Engineer: The target is an XRE family transcriptional regulator from Corynebacterium: MTVNEKRGGDSVSYAVKVKREQMNELRRLTRKNETEMAKTIGVSRGTYRRAMEGENVSAAFIAGASLGFQVPFDSLFYTVETATKQAA

The starting nanobody, numbered sequentially along its chain, is: EVQLVESGGGLVQPGGSLRLSCAASGYTLSGVSVGWYRQAPGKGREFVAAIMIDGFTIYADSVKGRFTISRDNSKNTVYLQMNSLRAEDTAVYYCAAVLGYYYGGEYWGQGTQVTVSS

Structure prediction before any mutation:
């Protein structure tokens, strides 16, 4: 998920990524494989794997994980701020 | 040697309470995740509750609101407080530590029996 806002004179974008170690910790604790993790979150296994490899995640991914495991955002996700607008 | 020992199981009436303990020796639980699992006769082992390294707790839907997991680092022990017990909670309860630092892997206790019966 990417959220845009302005701060000072620059455009600031936010993206959300998975805390890989914490997601793996959750997987091991609940005794799930990757397919079962993806199903609990409500995404394809490919989408789950790309998130674990560092791809930005969607709002649906975040909601699915938070509701499916009943954990707060900060347990499994972090935000990345991009403060520099790229030239065309 | 790394050992986990569960205790606190027993026979209890429906609606009663028990507190299970998972005490560790040979390493410190404060830096690892700990889970509780249960196995009824003839069934697979199922997840009950866990406390993550950051301290957040997770519960299976079947026990949420009735069971509380907690950690006491001064005693190197993780607890499972079980309230409003039902016949379907009857099982052998196991704790497991997921070691990601010094020893790696995971370690299991030998289990403690919980029986909920009139």
């Amino acid at each position: 998920m990417t959220v845009n806002e302005k701060r000072g004179g620059d455009s600031v974008s936010y993206a959300v990524k998975v805390k890989r170690e914490q997601m793996n910790e959750l997987r091991r604790l609940t005794r799930k494989n990757e397919t079962e993790m993806a199903k609990t979150i409500g995404v394809s296994r490919g989408t789950y794997r790309r998130a674990m490899e560092g791809e930005n995640v969607s709002a649906a991914f975040i909601a699915g994980a938070s509701l499916g495991f009943q954990v707060p955002f900060d347990s499994l996700f972090y935000t990345v701020e991009t403060a520099t607008k790229q030239a065309a | 040697e790394v050992q986990l020992v569960e205790s606190g199981g027993g026979l209890v009436q429906p609606g009663g309470s028990l507190r299970l303990s998972c005490a560790a020796s040979g390493y410190t639980l404060s830096g690892v995740s700990v889970g509780w699992y249960r196995q009824a006769p003839g069934k697979g082992r199922e997840f009950v509750a866990a406390i993550m390294i950051d301290g957040f707790t997770i519960y299976a839907d079947s026990v949420k609101g009735r069971f509380t997991i907690s950690r006491d680092n001064s005693k190197n022990t993780v607890y499972l407080q079980m309230n409003s017990l039902r016949a379907e909670d009857t099982a052998v309860y196991y704790c497991a530590a997921v070691l990601g630092y010094y020893y790696g892997g995971e370690y299991w206790g030998q289990g403690t029996q919980v029986t909920v019966s009139s």

Analyst: All structures and outcomes here are computed predictions, untested by experiment.

Engineer: The first trial changes the binder's S to G at position 33, in CDR1. The serine hydrogen-bonds to target E25 and rests against E25 and L29.

Analyst: Predicted binding is stronger, so this becomes the baseline. Glycine only grazes those residues, while binder Y101 gains contact with target E21 and binder E106 forms a salt bridge with target R28. Removing the side chain may let the target's helix sit closer.

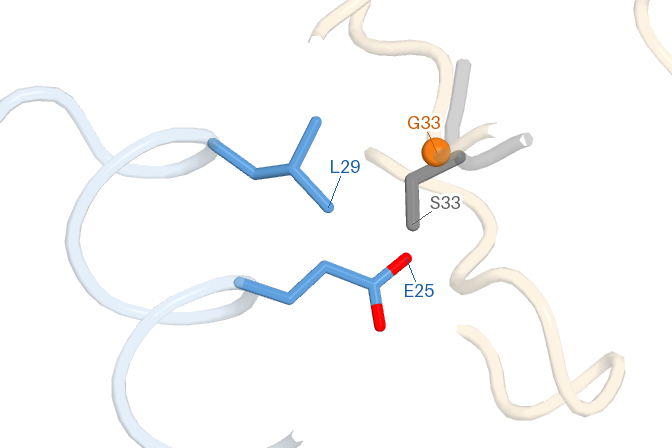
S to G at position 33 beside target E25 and L29, with the old side chain gray, the new orange and the target blue. Dashes in these pictures mark polar contacts in a single prediction; a bond that most other predictions lack is treated as absent in the text.

Engineer: What about G to R at position 104, in CDR3? The glycine's backbone hydrogen-bonds to target R28.

Analyst: It scores level with the baseline and is set aside. Arginine finds no lasting contact, and binder E106 loses its bridge to R28, at no evident cost.

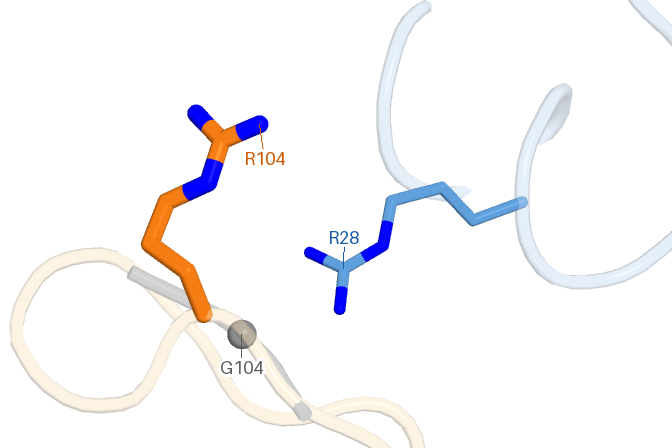
G to R at position 104, near target R28.

Engineer: And G to Q at position 33, where glycine skims target E25 and L29?

Analyst: Predicted binding is far weaker, so glycine stays. No reliable binding arrangement emerges. With glycine ahead of serine and far ahead of glutamine, space here seems tight.

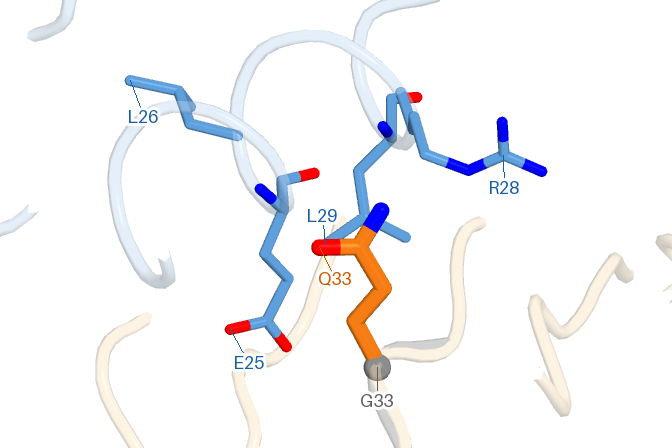
G to Q at position 33, overlaid on the earlier pose with target E25, L26, R28 and L29.

Engineer: In CDR2, take M to L at position 52. Methionine lies against target Q22 and E25.

Analyst: That is a poorer predicted binder, and it is dropped. Leucine touches E25 and L29 but misses Q22, and binder I58 loses target L26. A branched chain may fit less well than flexible methionine.

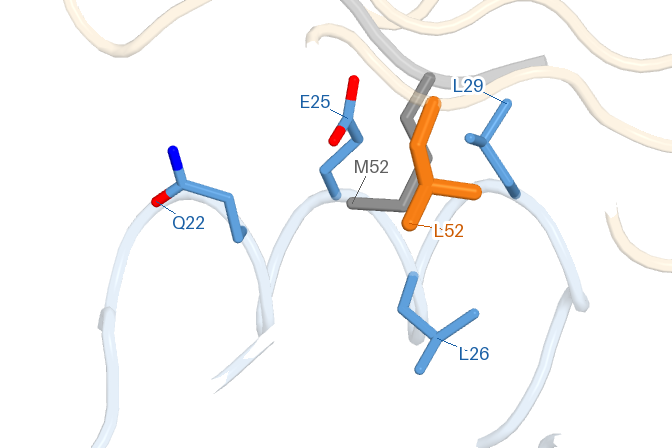
M to L at position 52, with target Q22, E25, L26 and L29.

Engineer: How does Y to E at position 101 fare? This CDR3 tyrosine leans on target E21.

Analyst: Predicted binding is about the same, so the baseline stands. Glutamate pairs with target R20, but binder E106 loses target R28, perhaps trading one salt bridge for another.

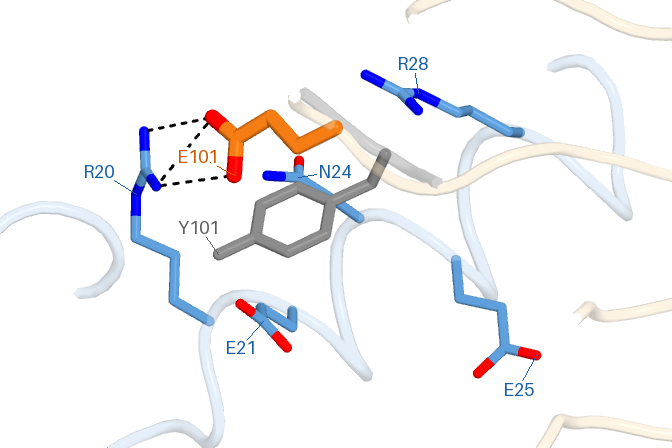
Y to E at position 101, with target R20, E21 and R28.

Engineer: And Y to H at position 101, replacing that same ring against target E21?

Analyst: It scores alongside the baseline and isn't kept. Histidine still touches E21, though the bridge from binder E106 to target R28 disappears. Tyrosine seems replaceable here.

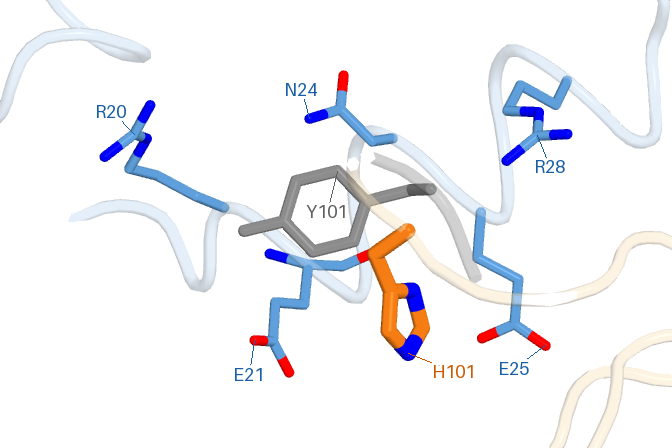
Y to H at position 101, near target E21 and R28.

Engineer: Next is I to R at position 53, in CDR2. Isoleucine contacts target E25 and hydrogen-bonds to it through the backbone.

Analyst: The mutation is predicted to improve binding and joins the baseline. Arginine keeps the backbone bond, lies along target E21, Q22 and E25, and forms salt bridges with both glutamates. Binder F56 gains target Q70, while binder M52 and Y101 lose E25 and E21 respectively. Positive charge probably suits this acidic patch.

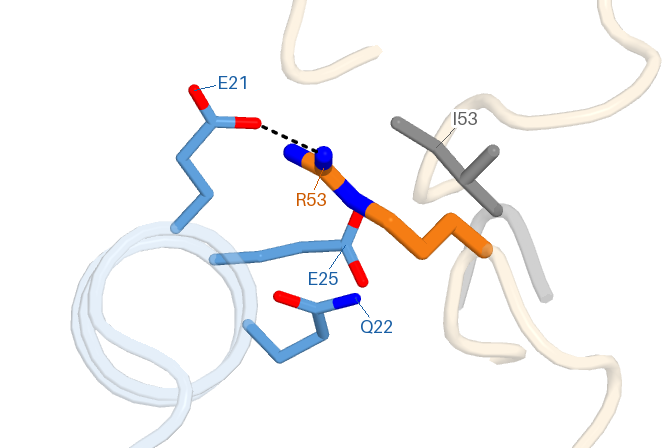
I to R at position 53, facing target E21, Q22 and E25.

Engineer: Beside it comes D to A at position 54. The aspartate hydrogen-bonds to target S75.

Analyst: This scores above the baseline and is carried forward. Alanine makes no stable contact, but binder F56, K64 and Y101 gain target S75, Q70 and E21 respectively. Binder M52 loses target L26, and R53 loses Q22 and its E21 bridge. Removing a negative charge near target D74 may outweigh those losses.

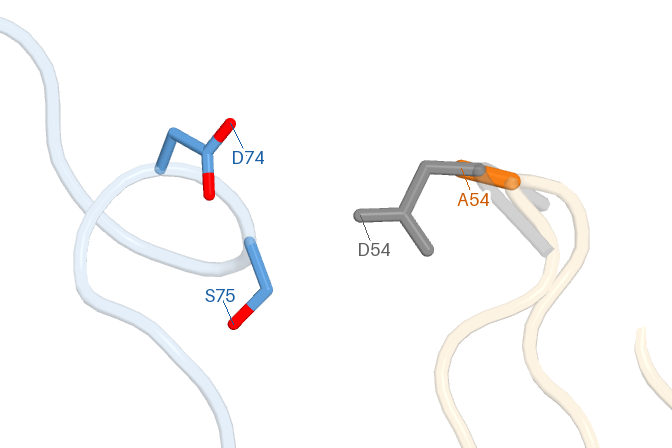
D to A at position 54, near target D74 and S75.

Engineer: What of G to Y at position 104, where the backbone bonds to target R28?

Analyst: Predicted binding hardly moves, and glycine remains. The ring rests on R28, but binder Y101 loses target N24 and E25, and binder E106 loses its R28 bridge. The changes may cancel.

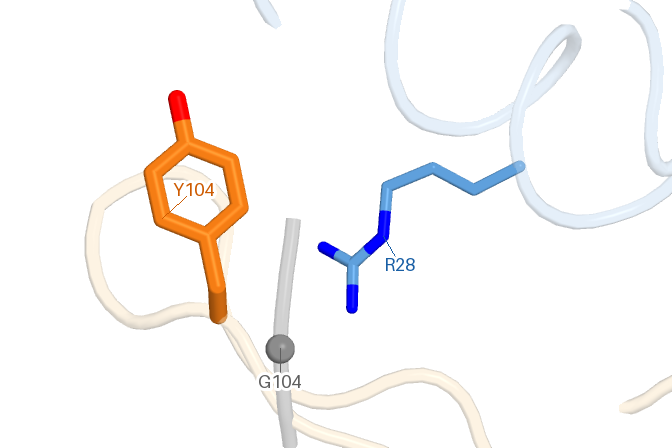
G to Y at position 104, beside target R28.

Engineer: Consider I to V at position 58, a CDR2 residue sitting on target L26.

Analyst: It ties with the baseline, which stays. Valine still reaches L26, and binder M52 now touches it too. Either branched hydrophobic side chain seems adequate.

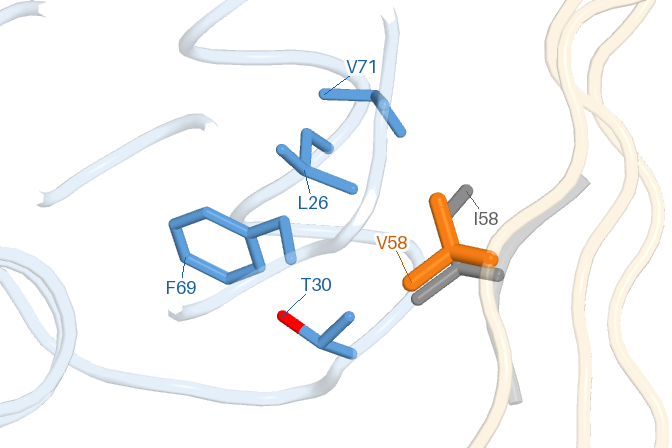
I to V at position 58, with target L26, T30, F69 and V71.

Engineer: In CDR1, how about V to L at position 32? Valine only brushes target E25.

Analyst: Predicted binding is similar, so valine stays. Leucine is equally peripheral, which may explain the tie, although binder Y102 gains target R20.

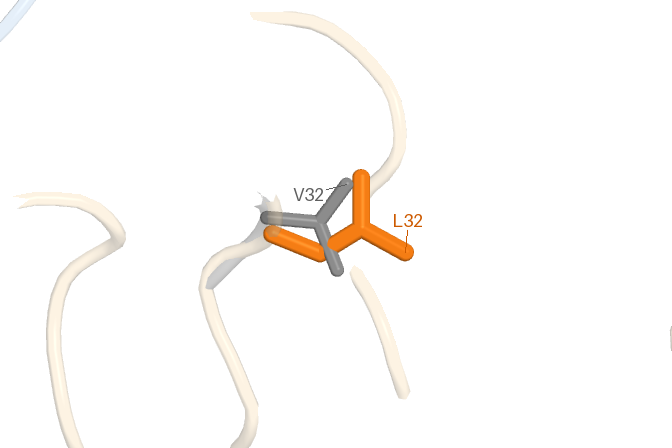
V to L at position 32, with no target residue close enough to draw.

Engineer: And V to M at position 34, another CDR1 valine, in glancing contact with target L29?

Analyst: The score is comparable, and the baseline holds. Methionine gets no better grip. Backbone bonds to target R28 appear at binder L99 and G105 and vanish at G100, while binder Y101 loses target E21 and N24. CDR3 seems to rearrange without net gain.

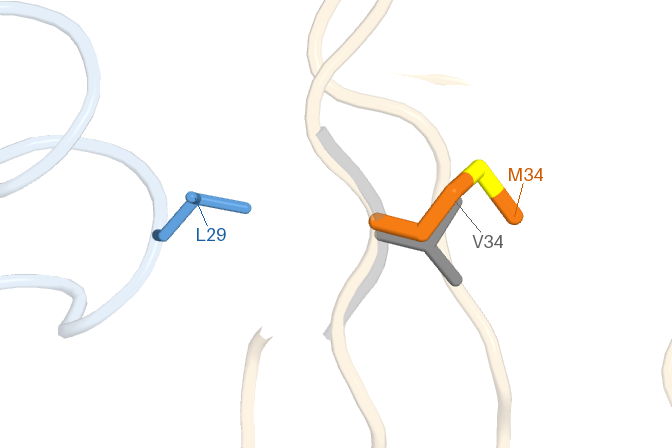
V to M at position 34, near target L29.

Engineer: Take Y to W at position 103, in CDR3, where tyrosine scarcely meets target R28.

Analyst: It is neither a better nor a poorer predicted binder, and isn't adopted. The new bond to R28 comes from the backbone, so the larger ring probably adds little.

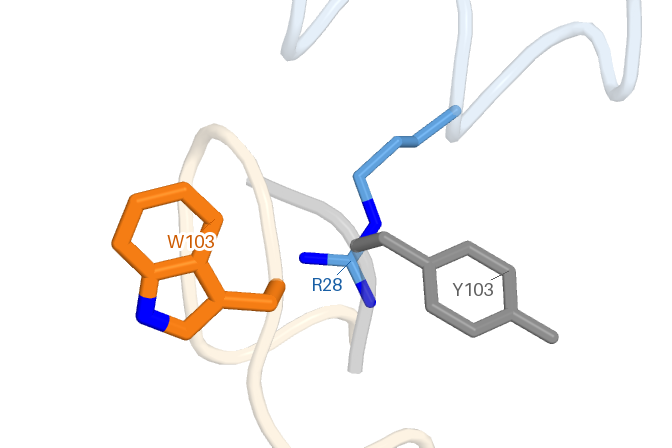
Y to W at position 103, beside target R28.

Engineer: What happens with M to K at position 52, where methionine contacts target Q22 and E25?

Analyst: The mutation is predicted to impair binding, so methionine stays. Lysine keeps both contacts and hydrogen-bonds to Q22's side chain and backbone. Partly burying a charge may cost more than those bonds repay. Together with leucine, this suggests a preference for an unbranched, uncharged chain.

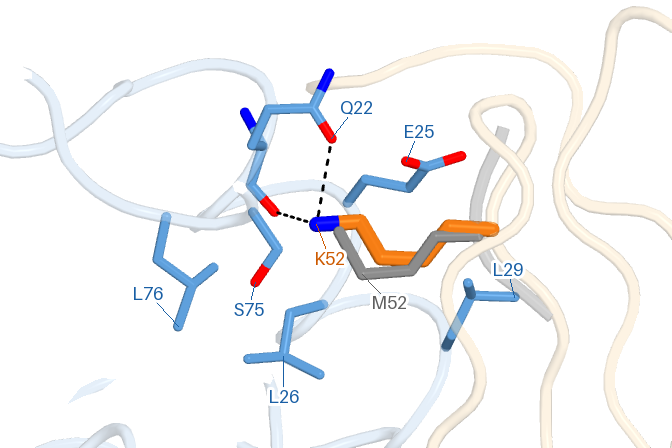
M to K at position 52, with target Q22, E25, L26 and L76.

Engineer: Now Y to R at position 101. In this baseline, tyrosine touches target E21 and E25, and its backbone bonds to N24.

Analyst: Predicted binding is essentially unchanged, and tyrosine stays. Arginine merely grazes target R28, and binder G104 and E106 lose their bonds to that residue. The contacts don't explain why this costs so little.

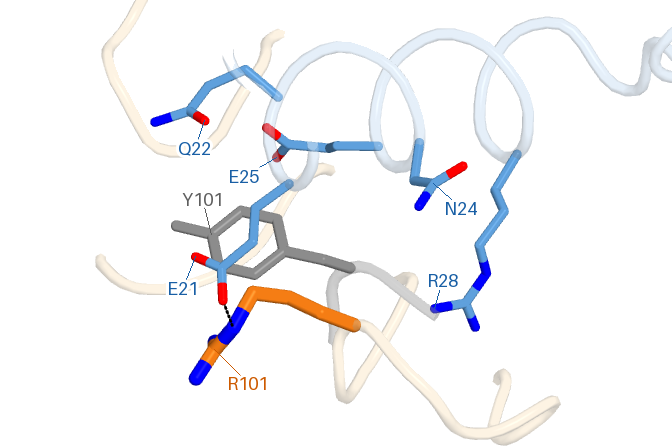
Y to R at position 101, with target E21, N24, E25 and R28.

Engineer: And Y to F at position 101, starting from those same contacts?

Analyst: It matches the baseline's score without replacing it. Phenylalanine preserves the contacts with target E21, N24 and E25, so the hydroxyl looks dispensable.

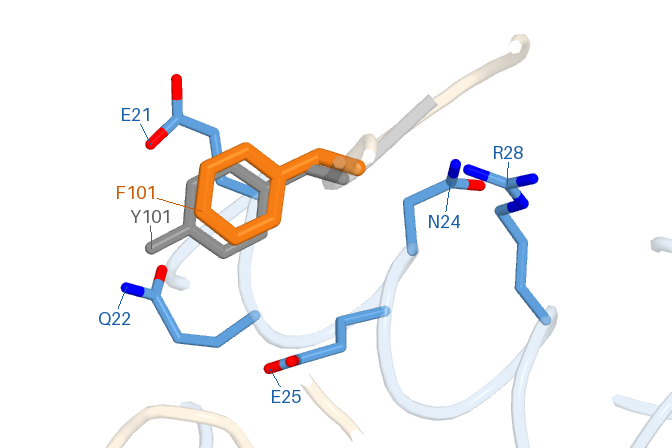
Y to F at position 101, with target E21, N24 and E25.

Engineer: How about G to K at position 105, a CDR3 glycine just within reach of target R28?

Analyst: There is no clear predicted change, so it is left out. Lysine also stays marginal. Binder Y101 and G104 lose backbone bonds to target N24 and R28, and binder W108 loses target R31, with no apparent penalty.

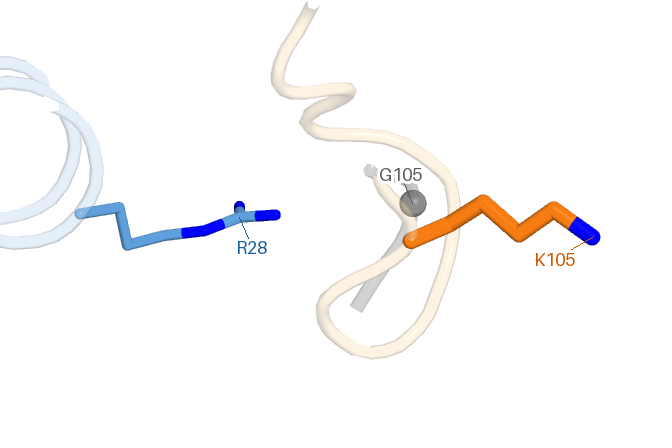
G to K at position 105, near target R28.

Engineer: And G to N at position 100, where the CDR3 backbone hydrogen-bonds to target R28?

Analyst: It scores about even, leaving the baseline intact. Asparagine keeps that bond, presumably because it needs no particular side chain.

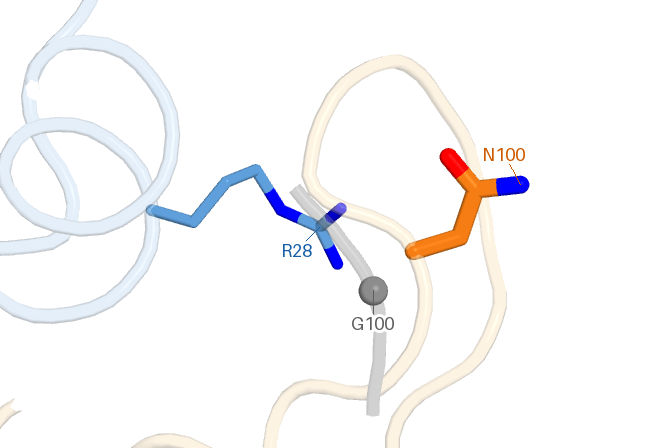
G to N at position 100, beside target R28.

Engineer: Which design comes out best?

Analyst: The one combining S to G at position 33, I to R at position 53 and D to A at position 54. It is a far better predicted binder than the start, with a confidently modelled interface: EVQLVESGGGLVQPGGSLRLSCAASGYTLSGVGVGWYRQAPGKGREFVAAIMRAGFTIYADSVKGRFTISRDNSKNTVYLQMNSLRAEDTAVYYCAAVLGYYYGGEYWGQGTQVTVSS

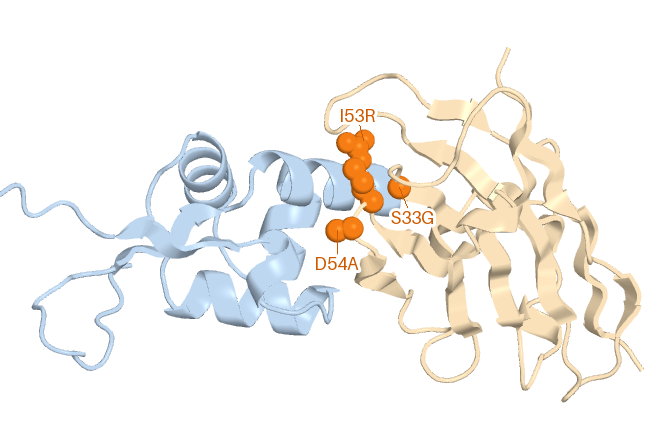
The whole final complex, with the target pale blue, the binder pale orange and the mutated side chains as orange spheres.

Engineer: So what does this target want from a binder?

Analyst: The predictions favor a close fit along its stretch from E21 to R31. Binder Y37, F47, A50, I58 and V98 cover target L26, L29 and T30, binder F56 meets target P72 and S75, and binder E106 pairs with target R28 and R31. Of these, only position 58 is varied, and valine serves equally well.

The clearest preferences are glycine at binder position 33, methionine at 52, arginine at 53 by the target's glutamates, and small, neutral alanine at 54. CDR3 positions 100, 101 and 103 to 105 tolerate every replacement tried, without predicted gain. The predictions argue against bulk at 33, branching or positive charge at 52, and aspartate at 54, even where the side chain offers a hydrogen bond.